Designing a minibinder against a polymerase beta nucleotidyltransferase domain

Our target is a polymerase beta nucleotidyltransferase domain-containing protein, possibly just one domain of it, with this sequence: MIEEVVEELKLYPWIIAVYLFGSQATGKAKPYSDYDICVITEPKITKAQRREILSFSSRKIDISIFWDLPIYIRFRVLSEGKPLFVRDEKKLHRIKARAFKEYWDFKPLLERHLKRVLSNV

The site is largely helical, and we approach it with this 90-residue minibinder: SESQMQKLFRVMPTLGKLWDEVMAVDPKDKKETAKKKKEVQALADTLKDIVDRESEVDDDELKDFRDVAAVAKKRIDQLFYVIKVYEALQ

This is the structural model for those sequences.
Amino acid sequence: MIEEVVEELKLYPWIIAVYLFGSQATGKAKPYSDYDICVITEPKITKAQRREILSFSSRKIDISIFWDLPIYIRFRVLSEGKPLFVRDEKKLHRIKARAFKEYWDFKPLLERHLKRVLSNV
Amino acid sequence: SESQMQKLFRVMPTLGKLWDEVMAVDPKDKKETAKKKKEVQALADTLKDIVDRESEVDDDELKDFRDVAAVAKKRIDQLFYVIKVYEALQ
Repeated sequence: MIEEVVEELKLYPWIIAVYLFGSQATGKAKPYSDYDICVITEPKITKAQRREILSFSSRKIDISIFWDLPIYIRFRVLSEGKPLFVRDEKKLHRIKARAFKEYWDFKPLLERHLKRVLSNV
Repeated sequence: SESQMQKLFRVMPTLGKLWDEVMAVDPKDKKETAKKKKEVQALADTLKDIVDRESEVDDDELKDFRDVAAVAKKRIDQLFYVIKVYEALQ
């Protein structure tokens, strides 16, 4: 099922990588769980290209585009997900580096935590 | 064989998990504080070993490698600081 979708996605040269994520990737899938597939594209794609990728969604397969995901979810895809296809490892490394830097820029400042801790002394 | 860049990328989820765990420690729990200190030290040692081999990183990836390593080091240093605050409260 997902193997056929991945084979079709490989035909698009502007797709850098395809990841499985969510419960199926972490081994926490229940019976009848959906497959969460993340398509990592070139950073800028047309609306037509976007629609084409998303058309692979079905009842059991949820297709997401990496750049549409919130920063926190991008981090989890790359950290907990499994690569099903990688076209360009060097480009993927650059995308990972960007995502990890952006994730940590998103995290709240340590100062708020320490103020809470010290105020409860 | 796994590249230094790939090894560095594996540090990032470990750090994320460890960050959340340290922030959730009861600041007066001596046992859990000591346990997390050892885990943070282990991650710091892993990062140091990776960074010490930056000469093995391809030239076209070296800037990204250094940027990500600096982020990891900054956040590990912050974890040590939080742990020091917990120890001072105990």

At one end of the site, the target offers K90, H93 and R94. Its aromatic F100 and W104 occupy the middle, and its L110, L114 and V117 form a hydrophobic strip beyond. The binder lays helices 1 and 3 along this surface.

However plausible they look, all the structures and outcomes here are computed, not measured. At each step, a script makes changes to the best design so far, and we compare the result with that design.

We begin with D20Y/D67W/V82M. The binder's D20, in helix 1, and D67, in helix 3, form salt bridges with target K107 and K101 respectively, while its V82 touches target L110. Predicted affinity goes down, so we keep the starting design. The methionine reaches target H113 and L114 as well, and both aromatics rest on the lysines, the tyrosine making a hydrogen bond. But both salt bridges are gone, which may outweigh the added packing.

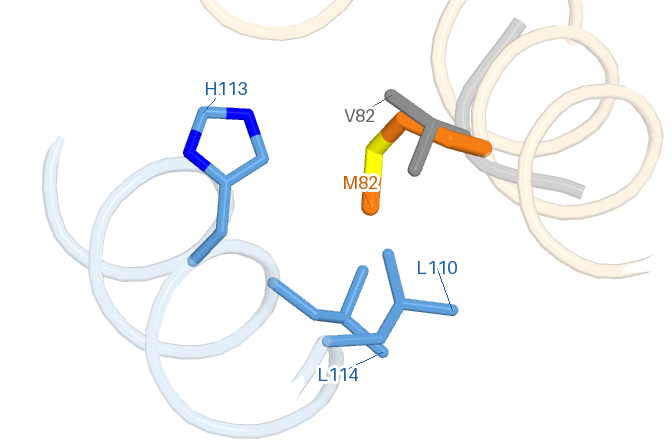
V82M beside target L110, H113 and L114, with the old side chain gray, the new one orange and target residues blue. Each close-up shows one of several predicted models, with close polar atoms joined by dashes; the description keeps to bonds found in a majority of the models.

Next comes R75K/V85I, in helix 3. Binder R75 lies against target W104 and hydrogen bonds to its backbone, while binder V85 touches target L114. As a result of these changes, predicted affinity is gained, and we carry both forward. The lysine stays against W104 without the hydrogen bond, and binder M12 loses touch with that ring. The larger isoleucine may fill the space beside target L114 better, though neither change is tested alone.

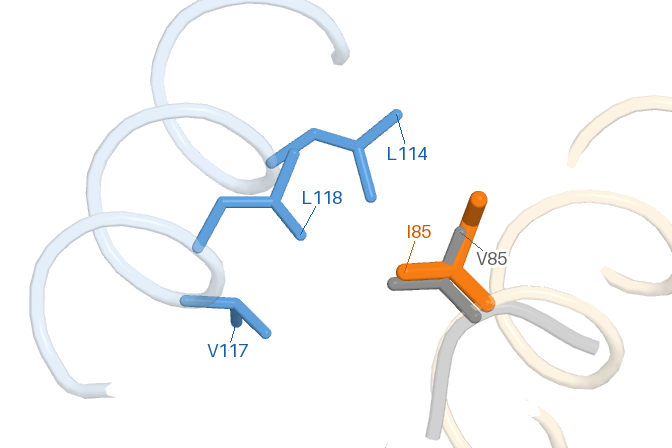
V85I with target L114, V117 and L118.

Now consider F9L/D64L/V71I. Binder F9, in helix 1, nestles among target H93, K96, A97 and F100. On helix 3, D64 touches target A97 and pairs with K101, while V71 meets target W104. Assuming the binder acquires these changes, the complex is expected to be less stable. Binder L9 keeps the same neighbours, L64 lies against target H93, R94 and A97, and I71 shifts to target K101. That lysine loses its salt bridges to the binder, a plausible cost.

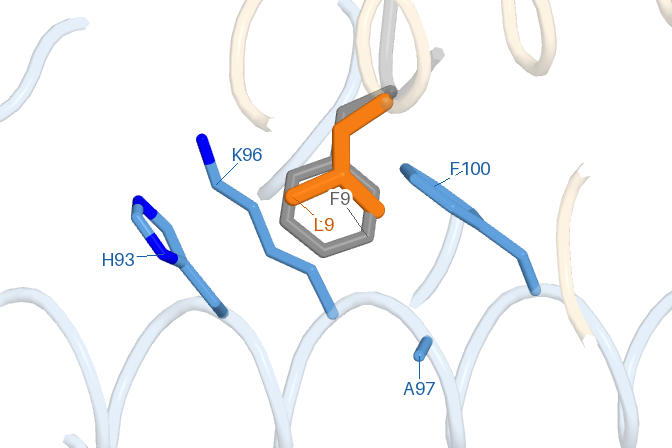
F9L among target H93, K96, A97 and F100.

D60R/E61N/I85A alters both ends of helix 3. Binder D60 pairs with target K90, E61 leans on that lysine and hydrogen bonds to target H93, and I85 touches target L114. The affinity prediction is sharply down. The binder cannot be placed reliably, so there are no new contacts to read, but removing acids and adding arginine beside a lysine probably spoils the charge match.

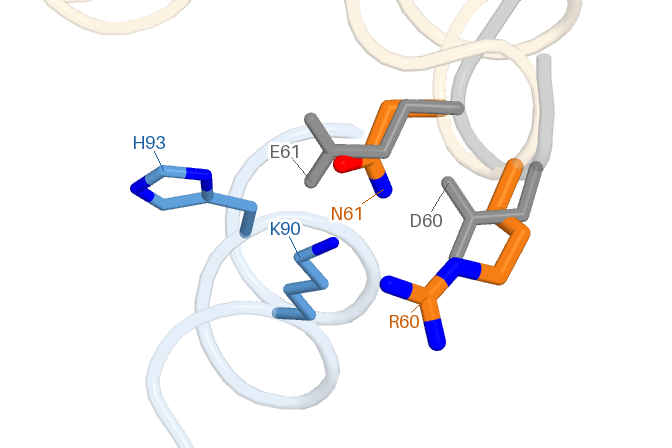
E61N and D60R near target K90 and H93.

With F9L/L15Y we turn to helix 1, where F9 sits between target H93 and F100, and L15 touches target W104. As a result of this pair, much of the predicted affinity is lost. Both new residues keep their partners, but binder W19 leaves target W104 and binder M23 leaves target L110, although some contacts form elsewhere. Perhaps tyrosine crowds its neighbours, or leucine fills the phenylalanine's space poorly.

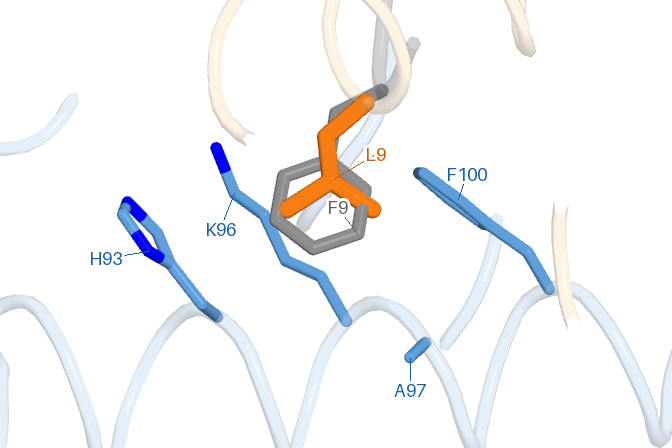
F9L against target H93, K96, A97 and F100.

D64N/K75L replaces the binder aspartate that meets target A97 and K101, and the lysine lying on target W104. If the binder takes these on, the modelled complex is far less stable. The asparagine only grazes target R94 and A97, with no salt bridge. Leucine still touches target W104, but binder L15 and V71 no longer do. Both lost charge and looser packing could contribute.

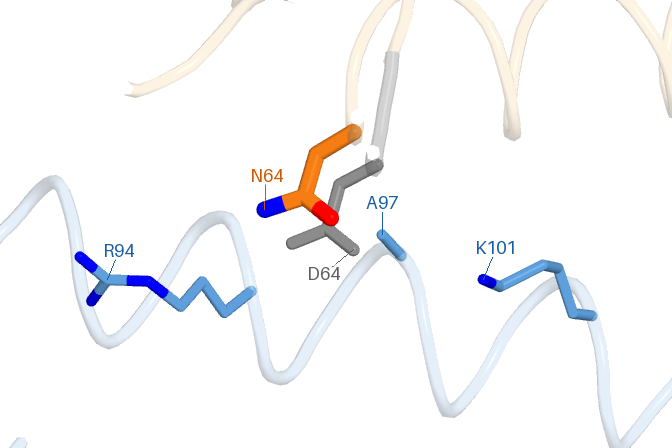
D64N with target R94, A97 and K101.

In V68L/L89M, both on helix 3, the original valine touches target A97 and the original leucine touches target V121. Predicted affinity comes out about flat, and the best design so far stays. Binder L68 now meets target F100 and K101, and M89 meets target V117. This looks like an even trade of packing partners.

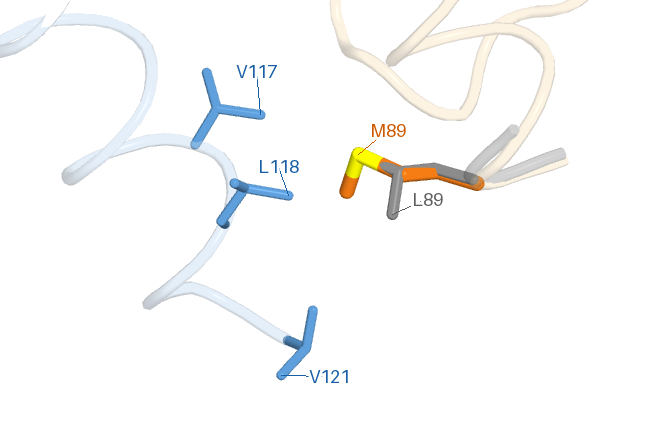
L89M near target V117, L118 and V121.

The next step is D58H/L89I. D58, in a binder loop, forms a salt bridge with target K90, and binder L89 rests on target V121. As a result, the binder is predicted to lose affinity. Isoleucine retains its partner, but histidine finds no lasting contact, and binder E61 slips off target K90. Weaker engagement of that lysine is the likely cost.

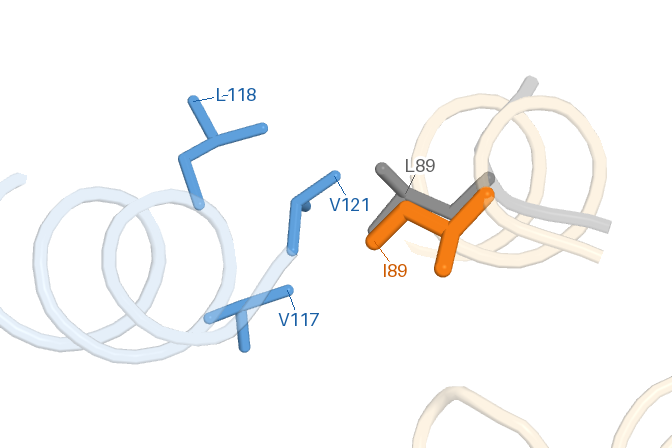
L89I near target V117, L118 and V121.

D64R/D67E/L89V changes both binder aspartates that pair with target K101, plus the leucine on target V121. With these in place, we expect a less stable complex. Valine keeps its contact, but binder E67 has no steady partner, and R64 lies against target A97 and the positively charged R94. Repulsion and lost salt bridges could explain this. Notice that keeping a negative charge at binder position 67 does not ensure the pairing survives.

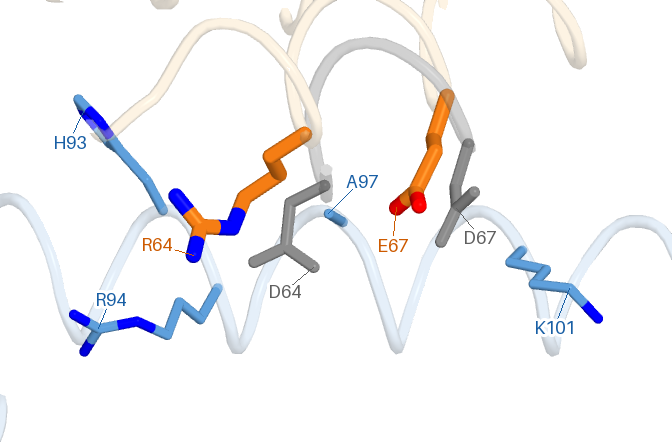
D64R and D67E with target H93, R94, A97 and K101.

F9Y/E61N changes the binder's phenylalanine and glutamate that both touch target H93, the glutamate also making a hydrogen bond to it. Here the affinity prediction drops steeply, and no trustworthy bound arrangement emerges. The added hydroxyl may be hard to bury, and asparagine may be too short to replace glutamate.

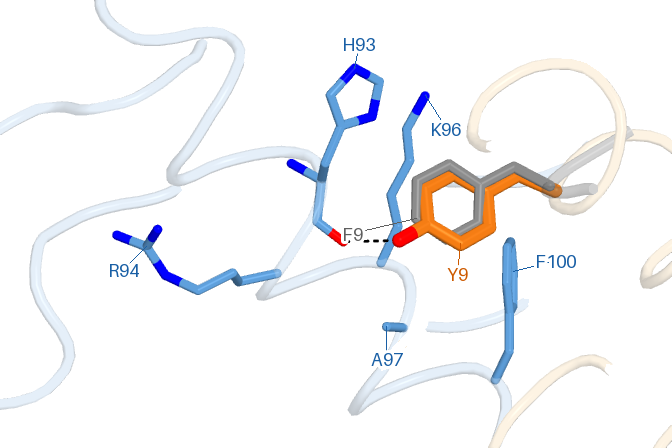
F9Y among target H93, R94, K96, A97 and F100.

M12S/K75Y takes us to the middle of the site, where binder M12 touches target F100 and binder K75 touches target W104. The result is a large loss of predicted affinity. The binder's placement becomes uncertain, so we can only suppose that serine leaves hydrophobic surface uncovered or that tyrosine fits badly.

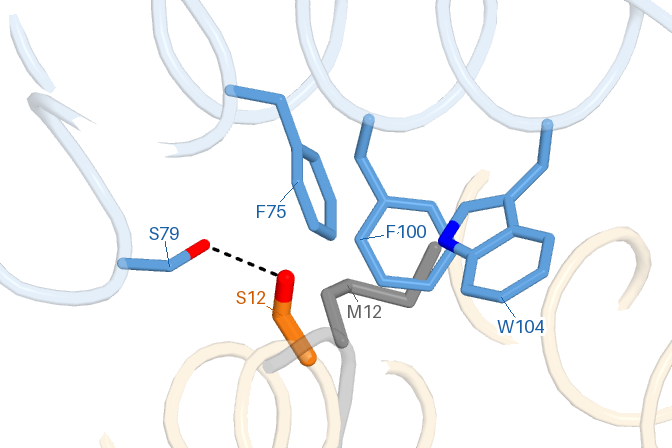
M12S with target F75, S79, F100 and W104.

M12I/W19D again replaces the methionine on target F100, along with the helix 1 tryptophan that spans target W104 and L110. Assuming the binder acquires both, the complex is predicted to be much less stable. Isoleucine touches target F75 and F100. Aspartate still meets target W104 and gains a salt bridge with K107, but gives up L110. That bridge probably cannot replace a broad hydrophobic ring.

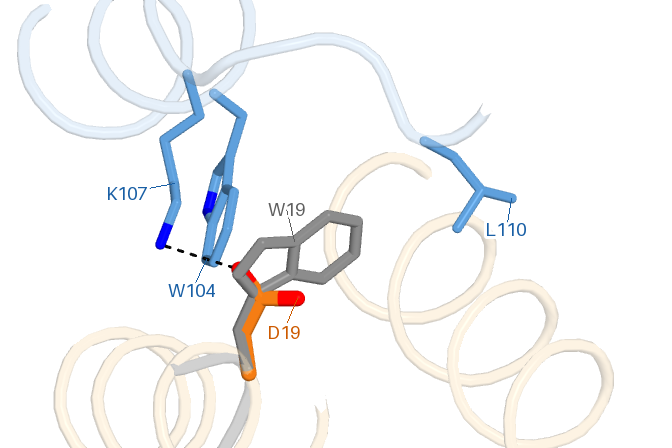
W19D beside target W104, K107 and L110.

Back on helix 3, we try Q78E/Y81F. Binder Q78 rests on target L110, and Y81 on target L114. Predicted affinity goes up, and both changes join the best design so far. The partners are unchanged, so contacts alone do not explain it. Phenylalanine may suit the hydrophobic strip better without a hydroxyl, and glutamate may complement the site's positive charge.

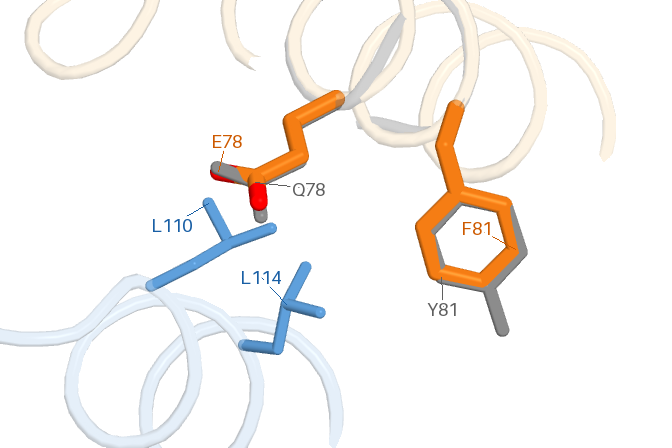
Y81F and Q78E against target L110 and L114.

K75R/L89A restores the binder's original arginine where lysine touches target W104, and shortens the leucine on target V121. As a result of the pair, computed affinity is lost. Arginine regains its hydrogen bond to the target backbone, and alanine still reaches V121. The smaller side chain may bury less surface, or lysine may simply suit position 75 better, consistent with the earlier R75K/V85I step.

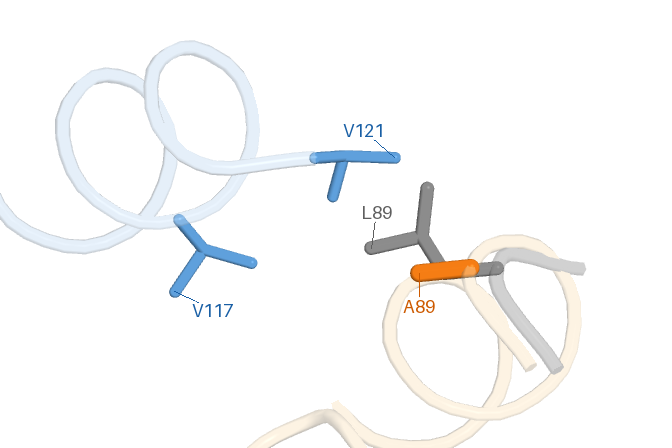
L89A with target V117 and V121.

Now take D58W/D60E/E78F. Both binder aspartates pair with target K90, and binder E78 touches target L110. Should the binder acquire these, the modelled complex will be far less stable. Binder E60 keeps a salt bridge, W58 merely lies against the lysine, and F78 stays on target L110. Meanwhile binder E61, V82 and I85 lose packing contacts, suggesting that the bulky rings disturb how helix 3 sits.

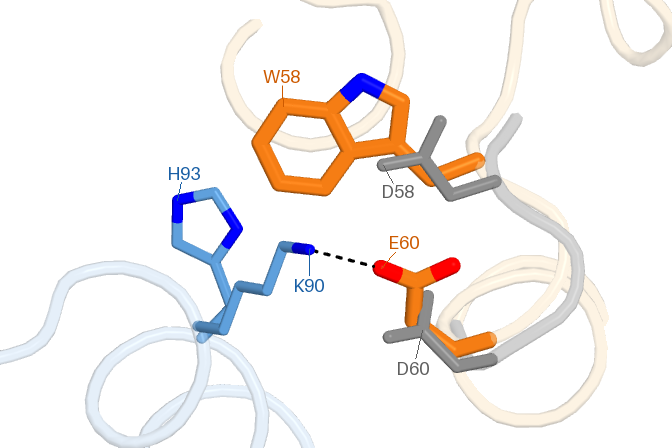
D60E and D58W near target K90 and H93.

In L15W/M23L/E78W, the outgoing binder residues touch target W104, H113 and L110 respectively. Predicted affinity is down by a wide margin. Leucine keeps target H113, but binder W15 trades target W104 for F106. Binder W78 meets target F106 and L110, while binder V82 loses its hold on L110. The tryptophans may be too large for this part of the interface.

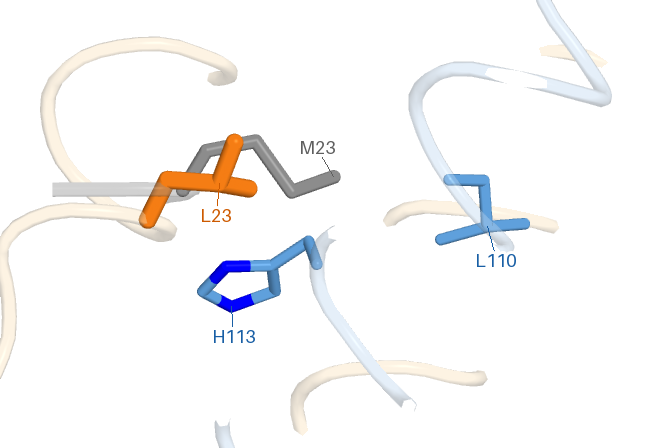
M23L beside target L110 and H113.

L15V/D60Q/E61T replaces the binder leucine on target W104 and the neighbouring pair of helix 3 acids that engage target K90 and H93. As a result, a great deal of predicted affinity is lost, and the binder has no dependable position on the target. The same happens in both earlier steps that replace binder E61, which points to that glutamate, although it is never changed alone.

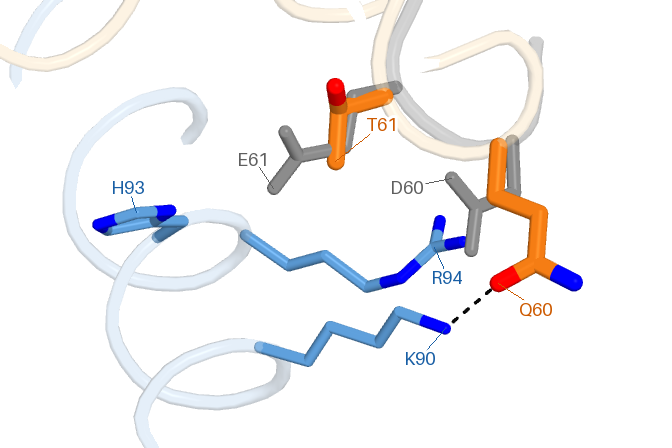
D60Q and E61T with target K90, H93 and R94.

Then we have Q6E/G16A/V82A. On helix 1, Q6 only brushes target E89 and H93, and G16 scarcely reaches target W104. On helix 3, V82 touches target L110. Assuming the binder acquires these changes, the complex is predicted to be more stable, and we keep them. Binder E6 packs against target H93 and hydrogen bonds to it, despite the nearby negative charge of target E89. Binder A16 tucks against target F75, Y103 and W104, while A82 only skims target L110 and L114. The new hydrogen bond and the added methyl at position 16, which also favors a helix, are plausible contributors that we cannot separate.

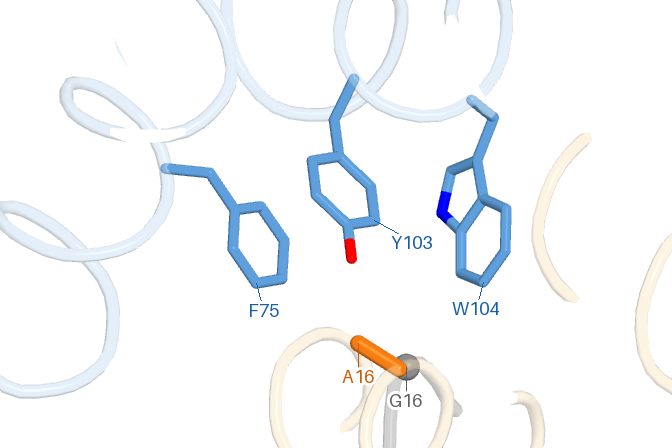
G16A among target F75, Y103 and W104.

That gives us the best design overall, Q6E/G16A/R75K/Q78E/Y81F/V82A/V85I, which has a confidently modelled interface and is predicted to bind far better than the start: SESQMEKLFRVMPTLAKLWDEVMAVDPKDKKETAKKKKEVQALADTLKDIVDRESEVDDDELKDFRDVAAVAKKKIDELFFAIKIYEALQ

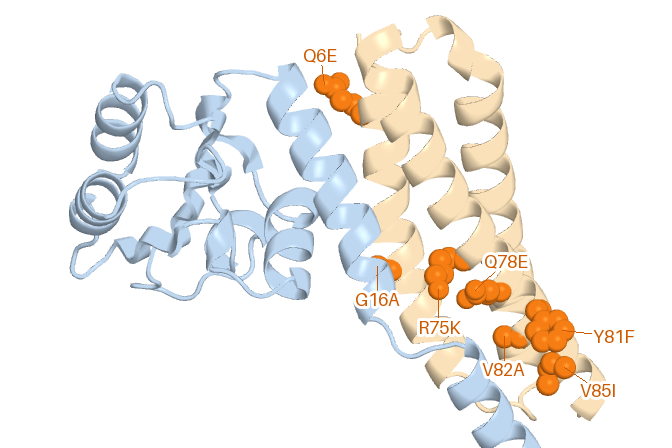
The whole final complex, with the target pale blue, the binder pale orange and side chains that differ from the start as orange spheres.

So what does this target want from a binder? Because the changes come in groups, preferences at single positions are inferences. Along the basic stretch, the predictions favor acids: binder D58 and D60 at target K90, binder E61 and E6 at target H93, and binder D64 and D67 near target K101.

Around the target's F100 and W104, they favor closely fitted hydrophobic side chains, namely binder F9, M12, L15 and W19, with a small alanine at 16 and lysine at 75. Along the strip from target L110 to V121, they favor binder E78 and a small residue at 82, alongside hydrophobic F81, I85 and leucine, or perhaps methionine, at 89.

They argue against neutralizing or reversing the acids, especially binder E61, against trading the central hydrophobic residues for small polar ones, and against large aromatics at binder positions 15 and 78.